# Antibody Fv designs against a Flavobacteriaceae YdhG-like domain-containing protein

Target: MEHETITNPLYIDVALRRMIKKHLPHLQIRKDDSSGFEAAGTIPTQQGKQKVDGFYFASTVPKPNDCRLYFFPIYTDPSLFENLDPVLRKCLKGKSCFHIKKMDDSLKSSIEAMIDKGISLYKEKGLLTS

Starting Fv, numbered sequentially along each chain: VH: QVQLQQSGAELMKPGASVKISCKATGYTGGMFIVEWVKQRPGHGLEWIGEILPPYGITNYNEKFKGKATFTADTSSNTAYMQLSSLTSEDSAVYYCARSDVFEDGQMIYWGQGTSVTVSS VL: DIKMTQSPSSMYASLGERVTITCKASQDKEIQLSWFQQKPGKSPKTLIYRTSNLADGVPSRFSGSGSGQDYSLTISSLEYEDMGIYYCLQTKISPETFGSGTKLEIK

In silico complex, binder last:
Amino acid sequence: MEHETITNPLYIDVALRRMIKKHLPHLQIRKDDSSGFEAAGTIPTQQGKQKVDGFYFASTVPKPNDCRLYFFPIYTDPSLFENLDPVLRKCLKGKSCFHIKKMDDSLKSSIEAMIDKGISLYKEKGLLTS
Amino acid sequence: QVQLQQSGAELMKPGASVKISCKATGYTGGMFIVEWVKQRPGHGLEWIGEILPPYGITNYNEKFKGKATFTADTSSNTAYMQLSSLTSEDSAVYYCARSDVFEDGQMIYWGQGTSVTVSS
Amino acid sequence: DIKMTQSPSSMYASLGERVTITCKASQDKEIQLSWFQQKPGKSPKTLIYRTSNLADGVPSRFSGSGSGQDYSLTISSLEYEDMGIYYCLQTKISPETFGSGTKLEIK
Repeated sequence: MEHETITNPLYIDVALRRMIKKHLPHLQIRKDDSSGFEAAGTIPTQQGKQKVDGFYFASTVPKPNDCRLYFFPIYTDPSLFENLDPVLRKCLKGKSCFHIKKMDDSLKSSIEAMIDKGISLYKEKGLLTS
Repeated sequence: QVQLQQSGAELMKPGASVKISCKATGYTGGMFIVEWVKQRPGHGLEWIGEILPPYGITNYNEKFKGKATFTADTSSNTAYMQLSSLTSEDSAVYYCARSDVFEDGQMIYWGQGTSVTVSS
Repeated sequence: DIKMTQSPSSMYASLGERVTITCKASQDKEIQLSWFQQKPGKSPKTLIYRTSNLADGVPSRFSGSGSGQDYSLTISSLEYEDMGIYYCLQTKISPETFGSGTKLEIK
């Protein structure tokens, strides 16, 4: 049974938010509204010289022609993502922003795997509650 | 608009250390990377490395590890590069440039450059 | 490290001529390539980012293209103000690496 490829940026955004929310309560949600979504870790820590209530993890922002997935672990620890799915890696623009224009089941699985790896990294670093 | 203002020219003796500053003015919020670039006459441009000031995350070109050290003061929107154990090979113009972690522009804004001259 | 081989190292061209400068990556990877112009005594000026995107304030006679290992900067009709040294830079693979530069002079 085949699923339709998602091309509507708002529906891509819903799917991405769901993938990230699977990791509650290990993450906290800082923003979840029509303009965007932001998640962070749950253990108070330092970001640079600022004390924060959780280390930034990921954001989504729907745009007219794509949905942006900002995924901070790929910037902080790029060696862990050297073998990223090639289709997903082509969506990566700049240092940490993925432009998702369409999402089939294969890309969805690749994004889920990438997010899971980011969660494991943050747990190893002591940034998430158990 | 972002503007990057670097500290002035330095005349240094071998073995000394120098600290170059790069101050951002205008819109300075968000997640911007400060890149450092070396230019010697006849050697073109070399990437020294980068710092993400809000997080203190640094990436150094291996060629410059032990030579260059990046720091930042987010309260003043100023990044610094210290060059240690100066030799004549360190005589160059040093640039800072800004990249954004979240946007796809790379080194869109450049400082004016800082000339470092190490006397032989 | 990805080495960027830039060609030519220098060139002369006439006003109004179409000019093409190339950079070749040492590895077959999808990289992000920027192009810069530097005039004597000045800091580099960004012309193109992410292979083909024109930076703000850059004349439309400049364009960039490429994929894989082969990238180019084109000036469709050369003007006097285009004299200088042109550098490419790849940024997606650490360490970031510049091409060796192309000096463009007008006959």

All structures and effects on binding described here came from computational prediction, not laboratory testing.

## 1. Heavy Ile33Lys

Ile33, in CDR-H1, packed against target Tyr75 and Lys95. Introducing Ile33Lys was predicted to lower binding sharply, and the starting design remained the current lead. The mutant had no reliable pose, plausibly because a positive charge beside target Lys95 had replaced hydrophobic packing.

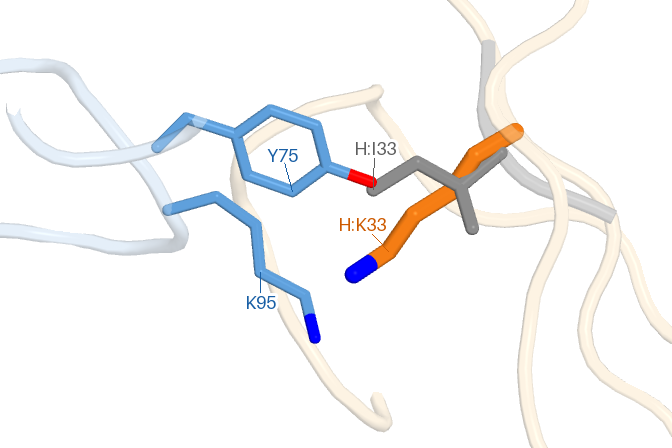
Heavy Ile33Lys overlaid on the earlier pose near target Tyr75 and Lys95, with the old side chain gray, the new orange and target residues blue. In every panel, a dashed line is a polar contact in that particular model; some don't hold up in repeat predictions, and the text doesn't count them.

## 2. Heavy Tyr55Phe

Tyr55, in CDR-H2, hydrogen-bonded to target Gln47 and packed against target Gln47, Phe55 and Phe72. Tyr55Phe, compared with the current lead, was predicted to enhance affinity and was kept. The ring lost that hydrogen bond but also reached target Tyr56, and its backbone bonded to that of target Gly48. This largely aromatic patch seemed to prefer a nonpolar ring.

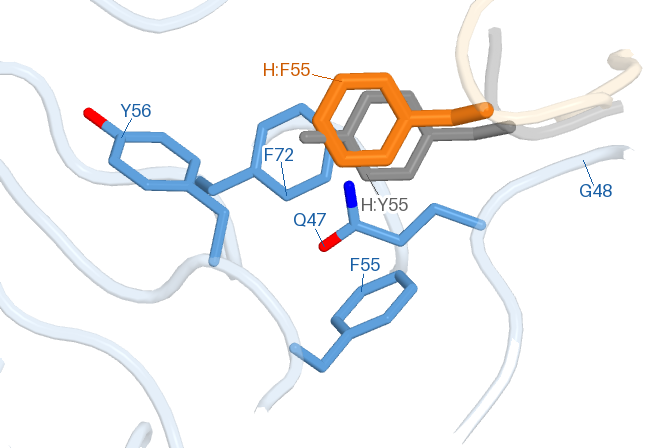
Heavy Tyr55Phe with target Gln47, Gly48, Phe55, Tyr56 and Phe72.

## 3. Heavy Pro54Tyr, Val101Ile and Phe102Ile

Pro54, in CDR-H2, grazed target Gln47 and Gly48. In CDR-H3, Val101 packed against target Tyr75 and bonded through its backbone to target Ser96, while Phe102 contacted target Tyr56 and Tyr70. For this mutant, expected binding was far weaker than the current lead's, and it was dropped. No dependable pose emerged; crowding was possible, but no single mutation could be blamed.

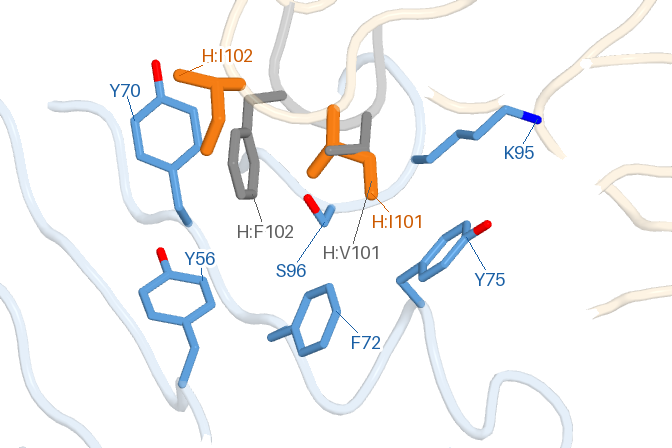
Heavy Val101Ile and Phe102Ile with target Tyr56, Tyr70, Tyr75 and Ser96.

## 4. Light Ile93Leu

Ile93, in CDR-L3, only brushed target Arg89. This conservative swap left predicted binding about as it was and was not kept. Leucine made no persistent target contact, suggesting that neither side chain contributed much here.

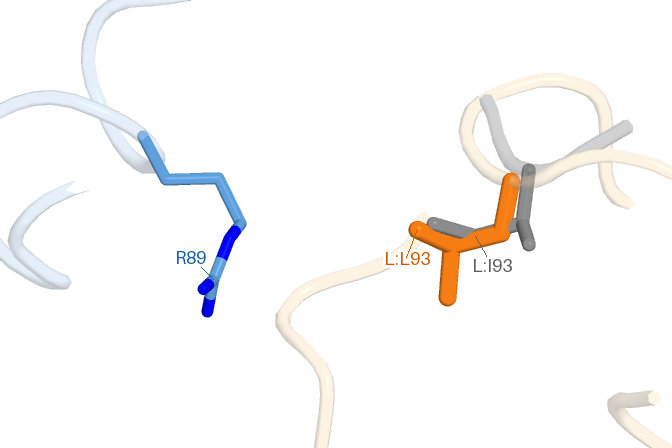
Light Ile93Leu with target Arg89.

## 5. Heavy Ile33Val

Ile33 lay against target Tyr75 and Lys95. Introducing Ile33Val was predicted to leave binding intact, and the current lead stood. Valine retained both contacts, so a smaller branched hydrophobic residue apparently sufficed.

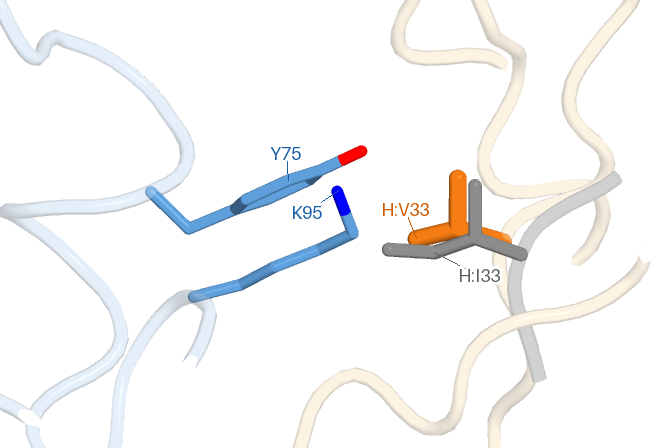
Heavy Ile33Val with target Tyr75 and Lys95.

## 6. Light Lys92Tyr

Lys92, in CDR-L3, hydrogen-bonded to the backbone of target Arg89 and Leu92 and packed against the latter. Lys92Tyr was predicted to enhance affinity over the current lead and was adopted. Tyrosine packed against target Arg89, and light Gln32 gained packing with target Gly94. A ring probably suited the arginine better than another positive charge did.

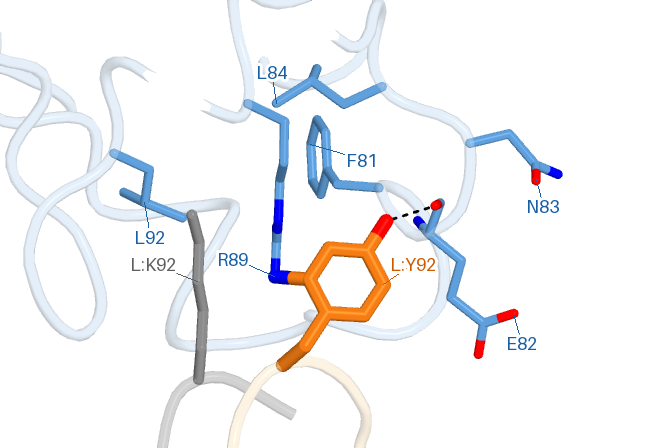
Light Lys92Tyr with target Glu82, Arg89 and Leu92.

## 7. Heavy Phe55Ile and Asp104Glu, light Tyr92Leu

Heavy Phe55 contacted target Gln47, Gly48, Phe55, Tyr56 and Phe72. Heavy Asp104, in CDR-H3, grazed target Lys93 and Gly94, and light Tyr92 lay against target Arg89. We expected weaker binding for this mutant, so the current lead stayed. Heavy Ile55 missed target Tyr56, heavy Glu104 met target His99, and light Leu92 contacted target Lys95 instead of Arg89. Losing two rings may have mattered, though their effects were not separated.

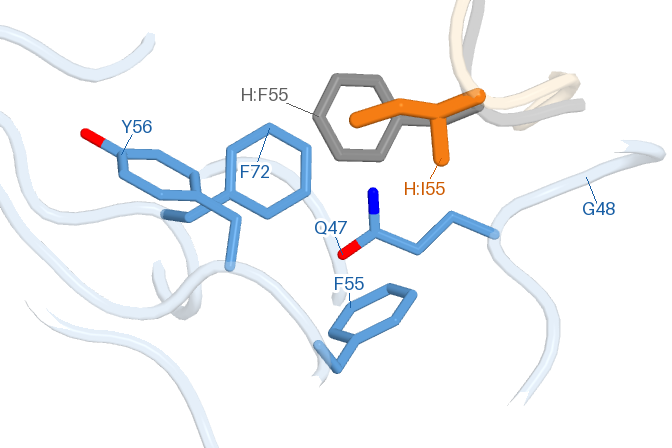
Heavy Phe55Ile with target Gln47, Gly48, Phe55, Tyr56 and Phe72.

## 8. Light Glu96Arg

Glu96, in CDR-L3, formed a salt bridge with target Lys95. This charge reversal greatly weakened predicted binding and was discarded. The mutant could not be placed with confidence, probably because attraction to the lysine had become repulsion.

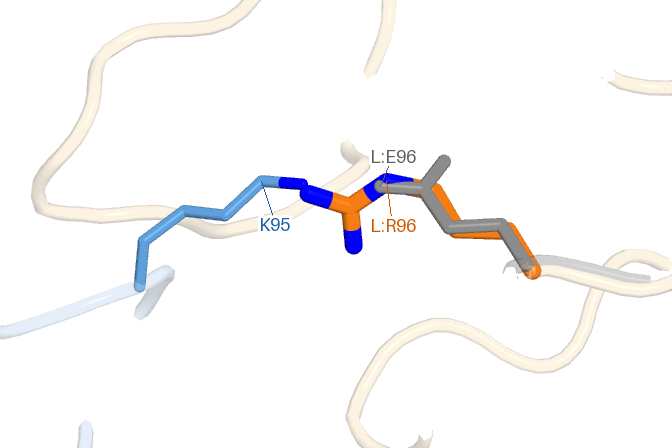
Light Glu96Arg overlaid on the earlier pose beside target Lys95.

## 9. Light Glu30Tyr

Glu30, in CDR-L1, packed against target Lys90. Introducing Glu30Tyr was predicted to raise binding, and the mutant became the current lead. Tyrosine contacted both target Arg89 and Lys90, its ring likely offering these long helical side chains a broader surface.

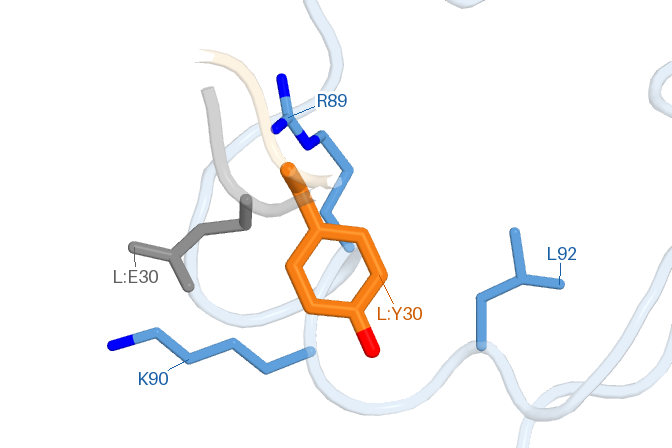
Light Glu30Tyr with target Arg89, Lys90 and Leu92.

## 10. Heavy Ile33Met, Ile57Phe and Asp104Tyr

Ile33 contacted target Tyr75 and Lys95, Ile57 in CDR-H2 contacted target Phe72 and Tyr75, and Asp104 skimmed target Lys93 and Gly94. Together, the mutations were predicted to reduce affinity far below the current lead's and were dropped. The pose shifted. Phe57 added target Phe55 and Thr76, and Tyr104 reached target Arg68 and His99, but Met33 lost target Lys95, while heavy Leu52 and Phe55 also lost contacts. The combined bulk may have displaced the established interface.

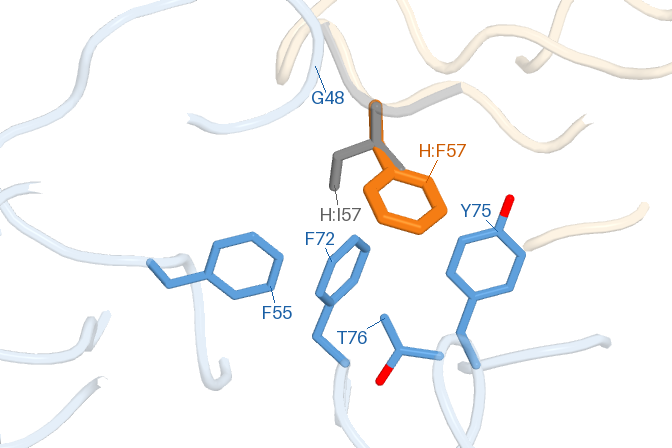
Heavy Ile57Phe with target Phe55, Phe72, Tyr75 and Thr76, the old binder overlaid on the new pose.

## 11. Light Ile93Leu and Pro95Arg

In CDR-L3, Ile93 now grazed target Glu82, and Pro95 had no lasting target contact. For this mutant, expected binding was stronger than the current lead's, and both mutations were kept. Leu93 packed against target Ile74 and Glu82, while Arg95 made no stable contact. Heavy Met31 and Val101 gained target Phe72, though heavy Phe102 lost it and heavy Glu103 lost a salt bridge to target Arg68. Since Ile93Leu alone had been neutral in an earlier design, replacing proline may have helped reposition the loop.

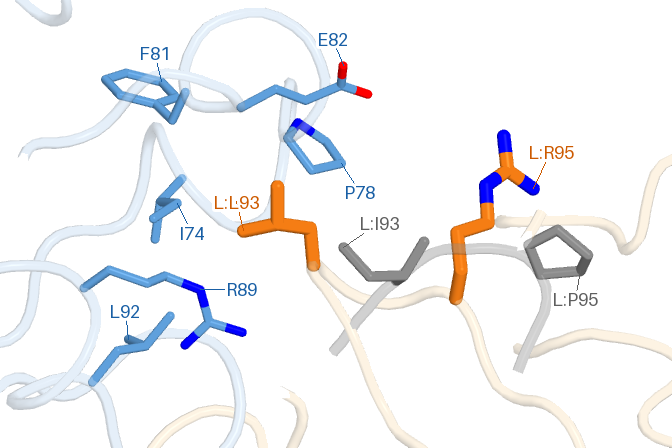
Light Ile93Leu and Pro95Arg with target Ile74, Pro78 and Glu82, the old binder overlaid on the new pose.

## 12. Heavy Gly56Asp and Asp104Glu

Gly56, in CDR-H2, brushed target Gly48, as Asp104 did target Lys93 and Gly94. These acidic substitutions left predicted binding essentially unchanged and were not carried forward. Asp56 stayed marginal, and Glu104 packed against target Lys93 and His99 without a salt bridge. Both positions seemed peripheral.

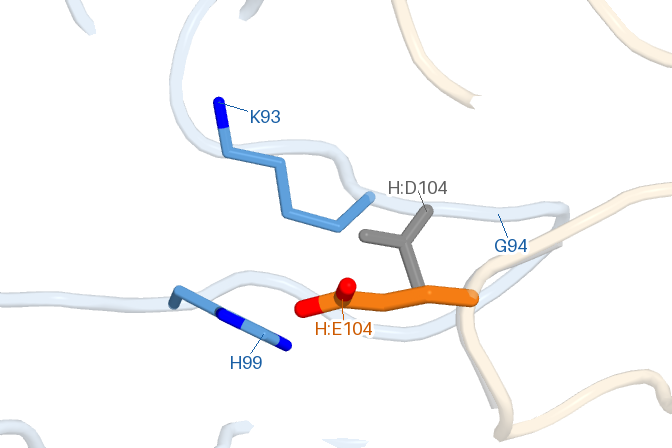
Heavy Asp104Glu with target Lys93, Gly94 and His99.

## 13. Light Arg50Lys, Tyr92Phe and Ser94Trp

Arg50, in CDR-L2, packed against target Lys93 despite their like charges. Tyr92 contacted target Arg89, and Ser94 in CDR-L3 grazed target Tyr75 and Lys95. Introducing all three was predicted to lower binding steeply, so the current lead stayed. Lys50 remained near the like charge but lost the packing, Phe92 contacted target Glu82 and Arg89, and Trp94 met target Pro78. Heavy Val101 lost target Phe72 and Tyr75. Tryptophan may have disturbed the central packing, but it was not tested alone.

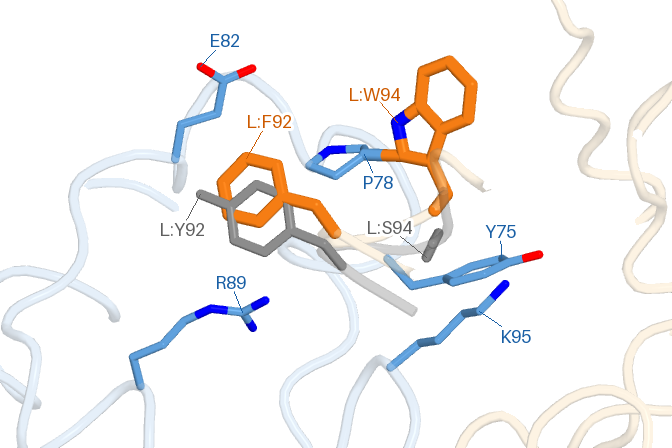
Light Tyr92Phe and Ser94Trp with target Tyr75, Pro78, Glu82, Arg89 and Lys95.

## 14. Heavy Ile33Phe and Pro54Val

Ile33 packed against target Tyr75 and Lys95, while Pro54 skimmed target Gln47 and Gly48. The pair was predicted to reduce affinity greatly relative to the current lead and was set aside. Phe33 retained both partners and Val54 stayed marginal, so their own contacts explained little. Heavy Met31 and Val101 lost target Phe72, and heavy Ile57 lost target Tyr75, perhaps through crowding.

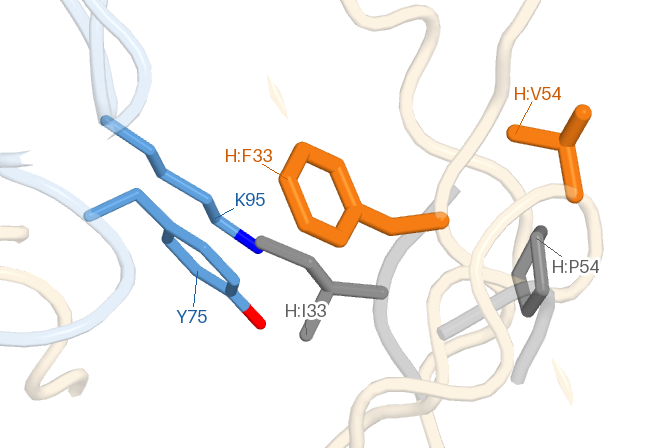
Heavy Ile33Phe and Pro54Val with target Tyr75 and Lys95.

## 15. Heavy Pro54Gly and Phe102Asn, light Leu93Asn

Heavy Pro54 grazed target Gln47 and Gly48, heavy Phe102 contacted target Tyr56, Tyr70 and Ser96, and light Leu93 contacted target Ile74 and Glu82. We expected stronger binding for this mutant, which became the current lead. Heavy Gly54 remained marginal, and heavy Asn102 kept only target Tyr70. Light Asn93 packed against target Pro78 and hydrogen-bonded to its backbone and to target Glu82 and Arg89. That polar network was a plausible but unisolated source of the gain.

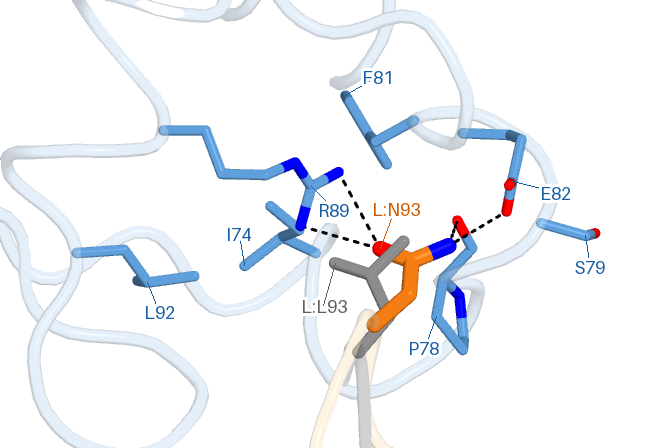
Light Leu93Asn with target Ile74, Pro78, Glu82 and Arg89.

## 16. Light Tyr92Asn

Tyr92 packed against target Arg89 and hydrogen-bonded to the backbone of target Glu82. This smaller, polar replacement weakened predicted binding and was not kept. Asn92 only brushed target Arg89, and light Asn93 lost target Pro78 and Glu82, bonding to the backbone of target Lys95 instead. Tyrosine probably helped hold its neighbor in place.

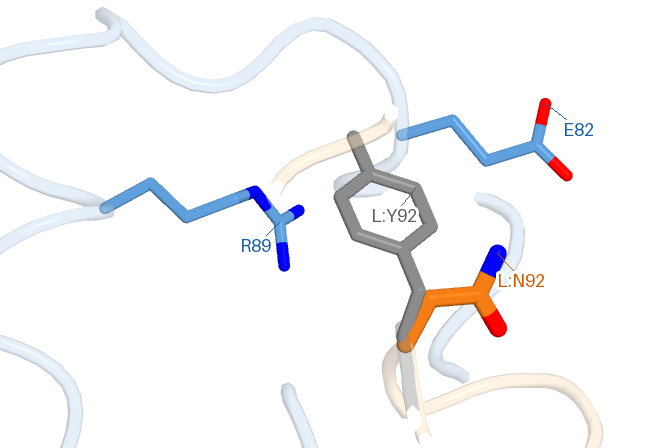
Light Tyr92Asn with target Glu82 and Arg89.

## The best design and what the target favored

Mutant 15 was best overall, with a confidently modelled interface and far stronger predicted binding than the start. It carried heavy Pro54Gly, Tyr55Phe and Phe102Asn, and light Glu30Tyr, Lys92Tyr, Ile93Asn and Pro95Arg.

Final Fv: VH: QVQLQQSGAELMKPGASVKISCKATGYTGGMFIVEWVKQRPGHGLEWIGEILPGFGITNYNEKFKGKATFTADTSSNTAYMQLSSLTSEDSAVYYCARSDVNEDGQMIYWGQGTSVTVSS VL: DIKMTQSPSSMYASLGERVTITCKASQDKYIQLSWFQQKPGKSPKTLIYRTSNLADGVPSRFSGSGSGQDYSLTISSLEYEDMGIYYCLQTYNSRETFGSGTKLEIK

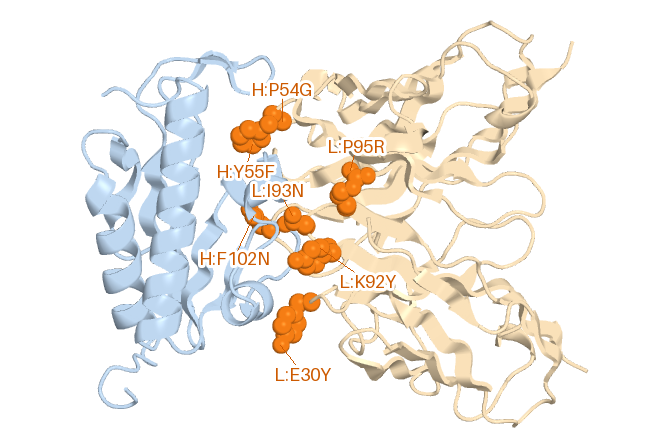
The final complex, with the target pale blue, the binder pale orange and side chains differing from the start as orange spheres.

The predictions favored acidic residues around target Lys95, supplied by heavy Glu35, heavy Glu50 and light Glu96, although only the last was mutated. Beside target Tyr75 and Lys95, heavy position 33 suited isoleucine or valine. The target's Phe55, Tyr56 and Phe72 patch favored phenylalanine at heavy 55, with heavy Leu52 and Ile57 also covering target Phe72. Heavy Val101 added backbone bonds to target Lys95 and Ser96.

Around target Arg89, the predictions favored tyrosines at light 30 and 92 and, less certainly, asparagine at light 93 linking target Pro78, Glu82 and Arg89. They argued against positive charges at heavy 33 or light 96 and against shrinking light Tyr92 to asparagine. Bulkier residues at heavy 33, 54 or 57 or light 94 also looked risky, though they appeared only in combinations.